Side-chain requirements for a nanobody against a phage glutaredoxin domain

The site on this glutaredoxin domain-containing protein, from an unclassified Caudoviricetes phage, poses a problem of mixed chemistry. Nonpolar strand residues lie beside an aspartate, between a partly polar helix and a basic loop, so a binder must cover hydrophobic surface while accommodating groups that prefer water. All structures and binding changes here come from computation, not laboratory measurement.

Target sequence: MSSEQFFIVYTKPKCPYCTLAVDLLNEHGKIFDVVDLLQDQKSMSYIKGRGCTTVPQVFTATQVGRHLQRKELIGGHADLVKYFKKKN

Starting nanobody: QVQLQESGGGLVQAGGSLRLSCAASGSIGSIHVMGWYRQAPGKQRELVAHSYSNYPPYYADSVKGRFTISRDNAKNTVYLQMNSLKPEDTAVYYCNAIILDSDGNYLLYWGQGTQVTVSS

Structure prediction before any mutation:
Amino acid sequence: MSSEQFFIVYTKPKCPYCTLAVDLLNEHGKIFDVVDLLQDQKSMSYIKGRGCTTVPQVFTATQVGRHLQRKELIGGHADLVKYFKKKN
Amino acid sequence: QVQLQESGGGLVQAGGSLRLSCAASGSIGSIHVMGWYRQAPGKQRELVAHSYSNYPPYYADSVKGRFTISRDNAKNTVYLQMNSLKPEDTAVYYCNAIILDSDGNYLLYWGQGTQVTVSS
């Protein structure tokens, strides 16, 4: 497929801002993964190791072969809103 | 190694229905996201629907109320029920999946596509 910007969203249950971030990515027609940190200990350890204390945490991702690799930390929902405004 | 295969496309008159299937096979890890996209000739690919483990499904405005995505986890298959079809739904429909493997890698797979043609 063509050069497209991908995303990975780290979430927890009962998280209104996580829902808002997912909605925003869908509204922009993006391909992204949604990771529940309570179901993925490796991802939880990574997020904690980055010093992130809140959800959502949204990353851009790049595709190398079939792999989607985290690239740039955007941040939470508000940061994602700013991200899409800058790309306009 | 994973393969995605779409099926269920075809020719249908406006107002009709089709059910698309996307079956995942091979060394399947944890399937996080499955989605449907479509591309008509001369147009950009557009998102139709997404299915997530922990979220309600998403539908593009153009298909809301007419299309329903569903998943059979035992068969590693996602479906797209398409009702009240319109000529503007004519496109090649692609499924995709994002899978988390045992090493913590996120893997993106696409199917080959299935043609849906809606005649007036």

Numbering is sequential along each chain, not by an antibody scheme, and residues are the binder's unless marked as the target's. Initially, CDR2 meets the target helix around Asn26, framework residues cover target Ile31, and CDR3 pairs its backbone with target Arg66 and Leu68. Each mutant is compared with the parent sequence, the best design so far, which changes only on improvement.

Computed binding for p.Ser102Thr/p.Asn105Val is essentially unaltered. In CDR3, neither residue at 102 touches the target consistently, and Val105 rests on target His67 as asparagine does, suggesting that this contact needs no amide.

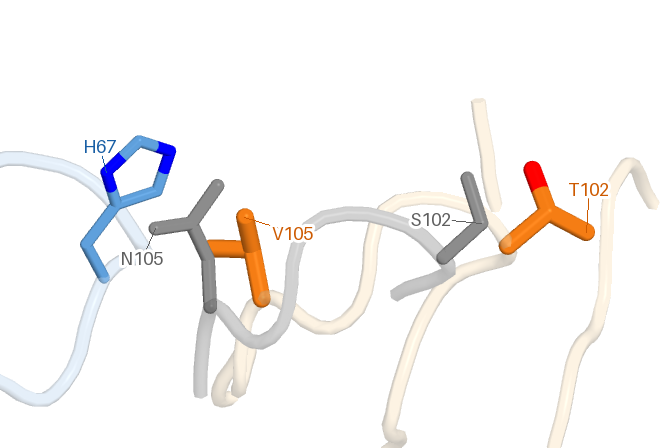
Mutations p.Ser102Thr/p.Asn105Val with target His67, showing old side chains in gray, new ones in orange and the target in blue. Each close-up shows one of several predicted models, with close polar atoms joined by dashes; the text counts only contacts that most of the models share.

The prediction for p.Val33Arg/p.Asn105Gln is much poorer binding. In CDR1, Val33 packs against target Asp33, whereas arginine forms no salt bridge and only grazes target Ile31 and Phe32. Gln105 retains target His67. Tyr52 and Ile98 also lose contacts, so arginine may be too long here.

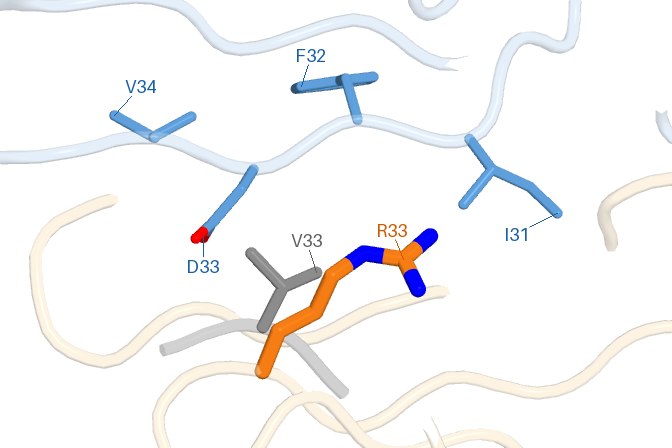
Mutation p.Val33Arg with target Ile31, Phe32 and Asp33.

Mutant p.Tyr106His/p.Leu108Ser is predicted to be affinity-neutral. Position 106 trades target Val35 and Ser43 for packing on target Ile8 and a hydrogen bond to target Asp33. Ser108 loses leucine's contacts with target Phe6 and Ile31, but both CDR3 backbone bonds persist. A gain and a loss may cancel.

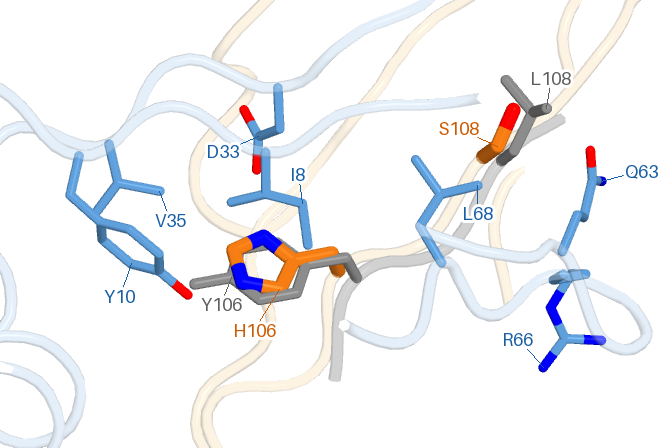
Mutations p.Tyr106His/p.Leu108Ser with target Ile8, Asp33, Arg66 and Leu68.

Computed binding for p.Tyr58Pro/p.Tyr106Asp is weaker. Proline in CDR2 gives up most of tyrosine's contact with target Asn26, while Asp106 puts a negative charge near target Asp33. Both lost packing and repulsion plausibly contribute.

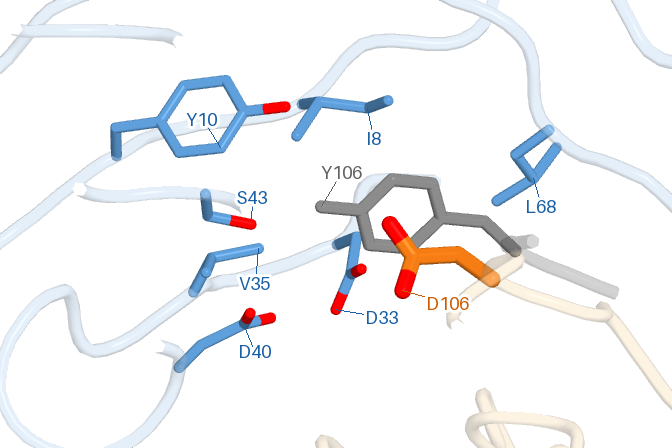
Mutation p.Tyr106Asp with target Asp33, Val35 and Ser43.

The prediction for p.Val33Thr/p.Tyr52Arg is much poorer binding. Thr33 gains a hydrogen bond to target Asp33. Arg52 in CDR2 keeps target Phe32 but loses tyrosine's packing on target Val22 and its bond to target Asn26, which may loosen the hold on the helix.

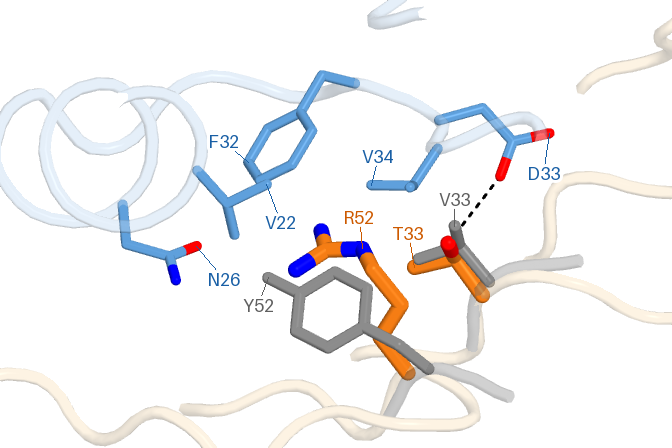
Mutations p.Val33Thr/p.Tyr52Arg with target Val22, Asn26, Phe32 and Asp33.

Mutant p.Tyr58Val/p.Leu108Arg is predicted to be affinity-reducing. Val58 keeps target Asn26 and adds target Phe32, but His50 and Tyr52 lose their bonds to that asparagine. Arg108 abandons target Phe6 and Ile31, a nonpolar patch probably ill suited to charge.

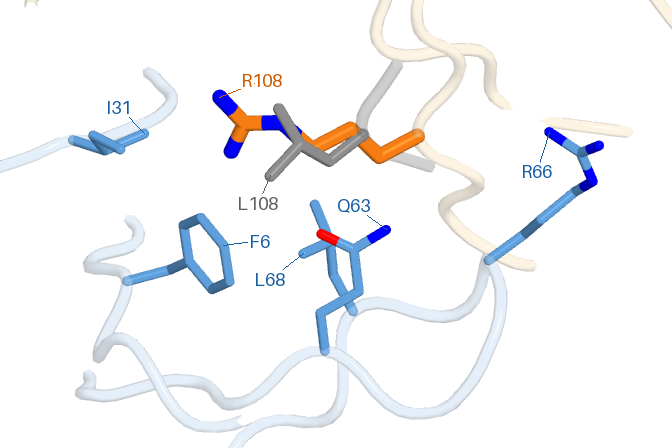
Mutation p.Leu108Arg with target Phe6, Ile31 and Leu68.

Computed binding for p.Tyr55His/p.Leu108Lys is far weaker. In the parent sequence, Tyr55 of CDR2 covers target Thr19, Val22 and Val34, and Leu108 covers target Phe6, Ile31 and Leu68. The mutant has no reliable modelled arrangement, so damage to both patches is only an inference.

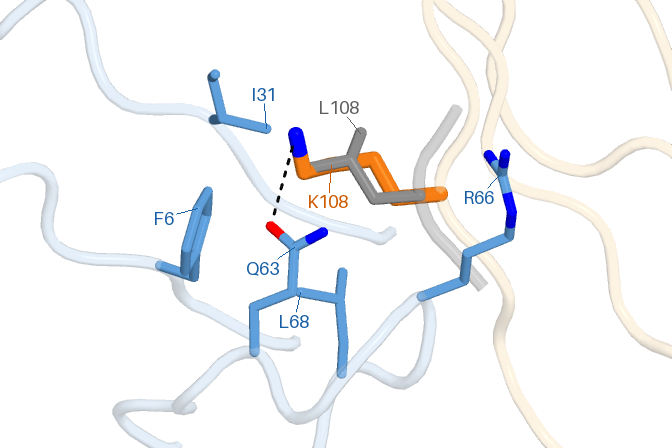
Mutation p.Leu108Lys with target Phe6, Ile31 and Leu68.

The prediction for p.Tyr58Glu/p.Leu108Ile is much poorer binding. Glutamate replaces the ring lying on target Asn26, while isoleucine stays hydrophobic but branches nearer the paired backbone. The binder cannot be placed with confidence, so contacts cannot assign the cause.

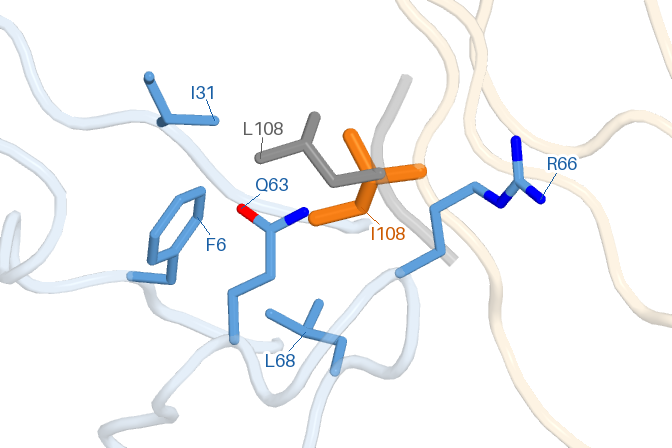
Mutation p.Leu108Ile with target Phe6, Ile31 and Arg66.

Mutant p.Tyr106Thr is predicted to be affinity-enhancing and becomes the parent sequence. Threonine gives up target Val35 and Ser43, packs against target Asp33 and Leu68, and preserves the backbone bond. Although Ile98 and Leu108 lose touch with target Leu68, a small, β-branched residue may suit this strand-like pairing better than a ring.

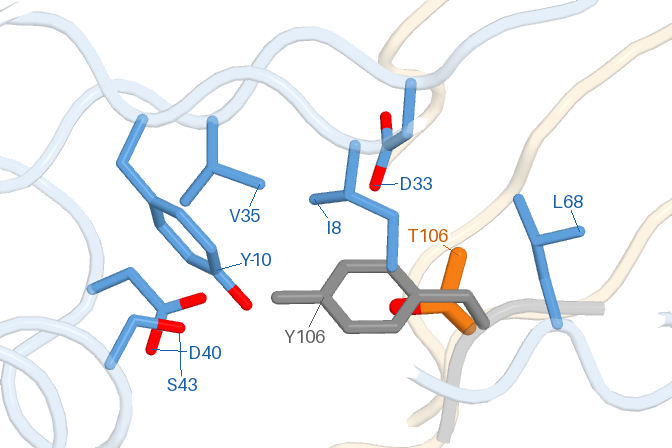
Mutation p.Tyr106Thr with target Asp33, Val35, Ser43 and Leu68.

Computed binding for p.His50Tyr/p.Tyr58Ile is weaker. In CDR2, Tyr50 still touches target Phe32, and Ile58 meets target Val22 and Asn26. However, positions 50 and 52 both stop hydrogen bonding to target Asn26, and packing appears a poor substitute.

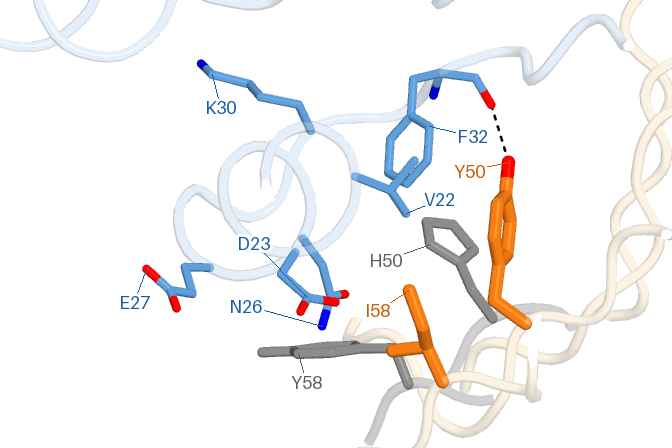
Mutations p.His50Tyr/p.Tyr58Ile with target Val22, Asn26 and Phe32.

The prediction for p.Tyr52Gln/p.Ile99Ala is improved binding, and both mutations are carried forward. Gln52 releases target Val22 but keeps the bond to target Asn26 and the packing on target Phe32 and Val34, so an amide seems sufficient. Position 99 makes no lasting contact before or after, yet Ile98 and Leu108 regain target Leu68. Either mutation could be responsible.

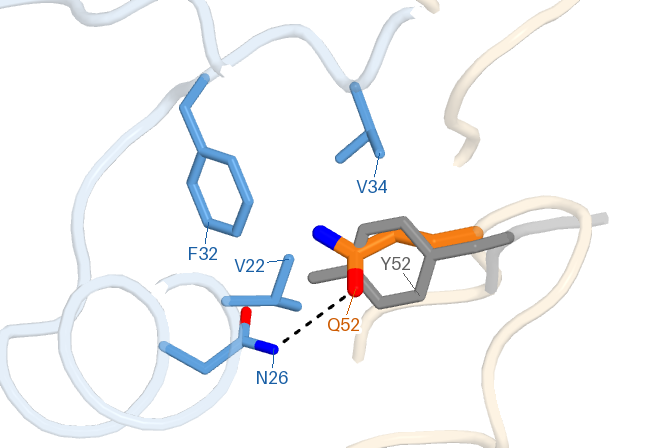
Mutation p.Tyr52Gln with target Asn26, Phe32 and Val34.

Mutant p.Gln52Arg/p.Ile98Leu is predicted to be affinity-neutral. Arg52 exchanges the bond to target Asn26 for one to the target Phe32 backbone and a salt bridge with target Asp33. Leu98 in CDR3 loses target Phe32 and Leu68. The new polar contacts, absent from the earlier Arg52 mutant, may offset these losses.

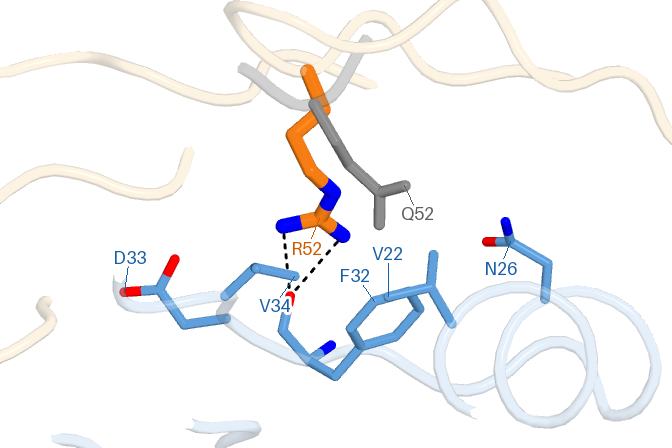
Mutation p.Gln52Arg with target Asn26, Phe32 and Asp33.

Computed binding for p.Ile98Arg/p.Leu108Ala is far weaker. The original aliphatic pair covers a largely nonpolar surface that includes target Phe6, Ile31, Phe32 and Leu68. Adding charge and removing bulk probably undermines that cover, though no dependable complex emerges to confirm it.

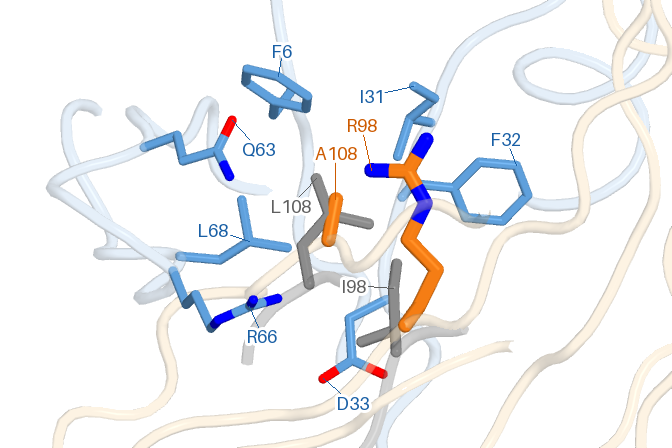
Mutations p.Ile98Arg/p.Leu108Ala, overlaid on the parent pose, with target Phe6, Ile31, Phe32 and Leu68.

The prediction for p.His50Tyr/p.Leu108Glu is much poorer binding. The geometry is uncertain, but Tyr50 may again forfeit histidine's bond to target Asn26, while glutamate would bring charge against target Phe6 and Ile31.

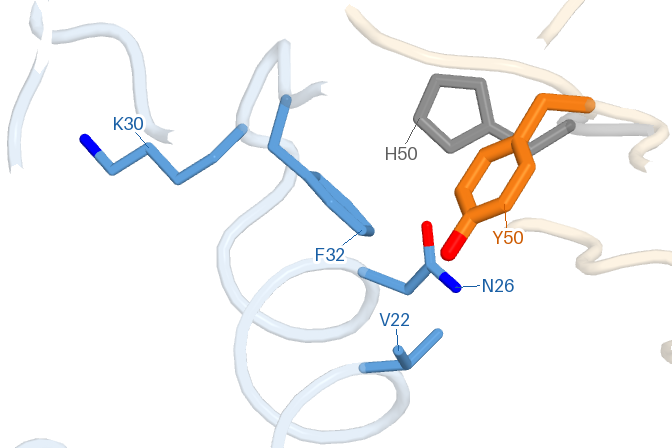
Mutation p.His50Tyr, overlaid on the parent pose, with target Asn26 and Phe32.

Mutant p.Asn105Val/p.Tyr109His is predicted to be affinity-enhancing and becomes the parent sequence. Val105 keeps target His67, while His109 in CDR3 replaces packing on target Arg66 with a hydrogen bond. Gln1 and the Val2 backbone also engage that arginine. Val105 appears earlier in a neutral pair, which points toward His109 without isolating it.

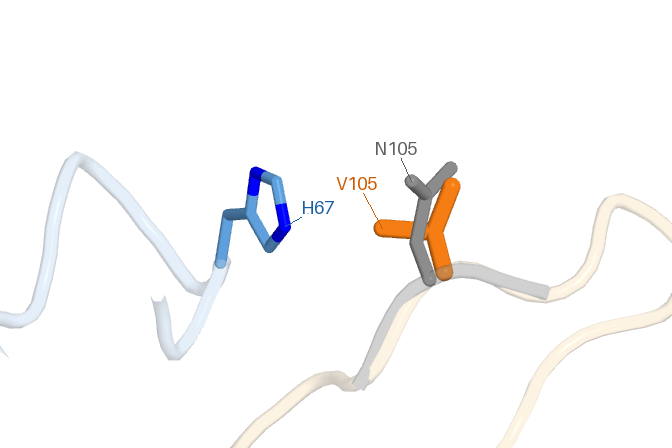
Mutation p.Asn105Val with target His67.

Computed binding for p.Thr106Phe is far weaker. Phenylalanine retains target Leu68 and adds target Ile8, Asp33 and Val35. Elsewhere, however, Leu47 and Gln52 lose target Asn26, and Val2 loses target Arg66. The ring may gain local packing by displacing the rest of the binder, consistent with threonine outperforming tyrosine.

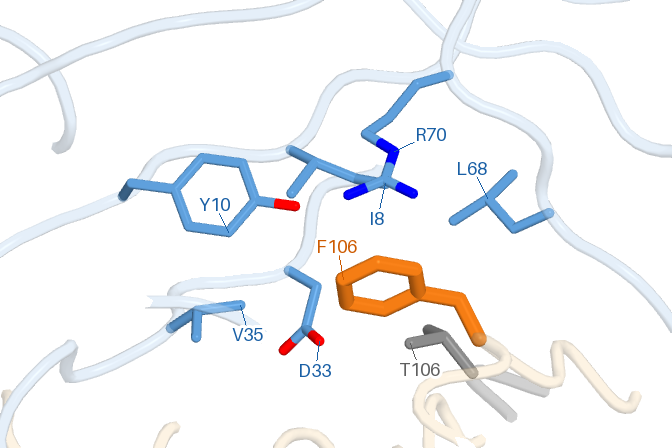
Mutation p.Thr106Phe with target Ile8, Asp33, Val35 and Leu68.

The prediction for p.Tyr58His/p.Ile98Asn is much poorer binding. His58 reproduces tyrosine's packing on target Asn26 and its bond to that residue's backbone. Asn98 bonds to the target Phe32 backbone but loses isoleucine's packing on target Phe32 and Leu68, making lost hydrophobic contact the likelier cause.

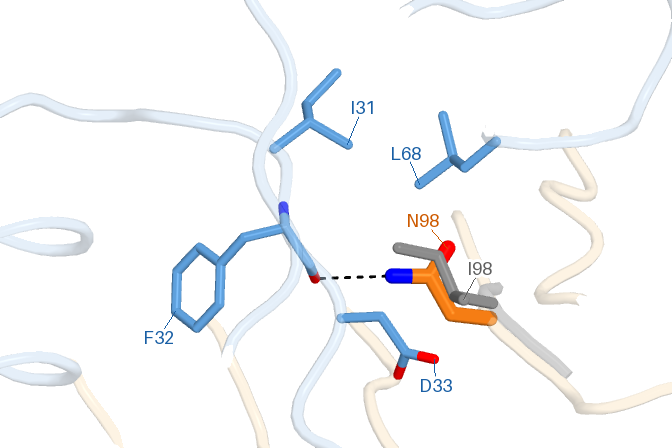
Mutation p.Ile98Asn with target Phe32, Asp33 and Leu68.

Mutant p.Tyr55Ser/p.Leu108Ala is predicted to be strongly affinity-reducing. Ser55 bonds to target Thr19 but no longer covers target Val22 and Val34. Ala108 keeps no stable contact, even the backbone bond to target Arg66. Both side chains seem too small for their patches.

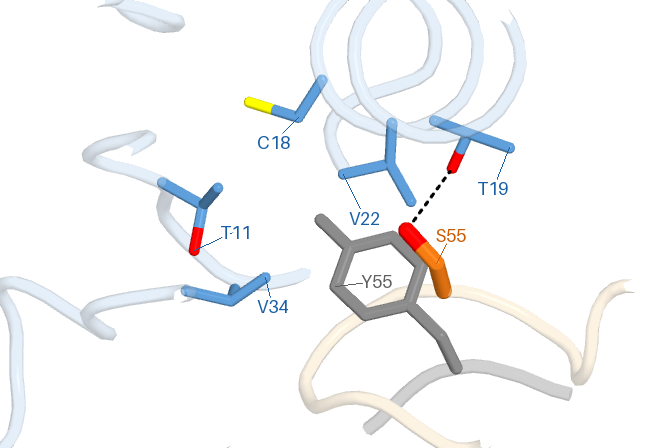
Mutation p.Tyr55Ser with target Thr19, Val22 and Val34.

The best design carries p.Tyr52Gln/p.Ile99Ala/p.Asn105Val/p.Tyr106Thr/p.Tyr109His. Its predicted binding is far better than that of the starting nanobody, and its interface is confidently modelled.

Final sequence: QVQLQESGGGLVQAGGSLRLSCAASGSIGSIHVMGWYRQAPGKQRELVAHSQSNYPPYYADSVKGRFTISRDNAKNTVYLQMNSLKPEDTAVYYCNAIALDSDGVTLLHWGQGTQVTVSS

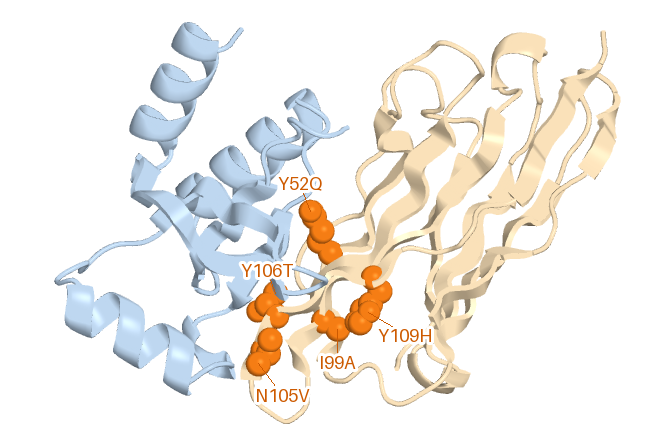
The final complex, with the target in pale blue, the binder in pale orange and side chains that differ from the start as orange spheres.

The predictions favor hydrophobic cover of the target's strands, with Ile98 on target Phe32 and Leu68, Leu108 on target Phe6 and Ile31, and framework Tyr37 and Trp110 also on target Ile31. At the helix, they favor an aromatic Tyr55 over target Thr19 and Val22, and hydrogen-bonding partners for target Asn26 in His50, Gln52 and Tyr58. Along CDR3, they favor backbone pairing with target Arg66 and Leu68, a compact threonine at 106 and probably a hydrogen-bonding histidine at 109.

The predictions most clearly disfavor phenylalanine or tyrosine at 106, the only position mutated alone. Paired mutations also argue against acid near target Asp33, arginine at 33, tyrosine at 50, smaller residues at 55 and polar ones at 98. Leucine appears safest at 108, where every mutant with a replacement fares worse except the one pairing serine with His106.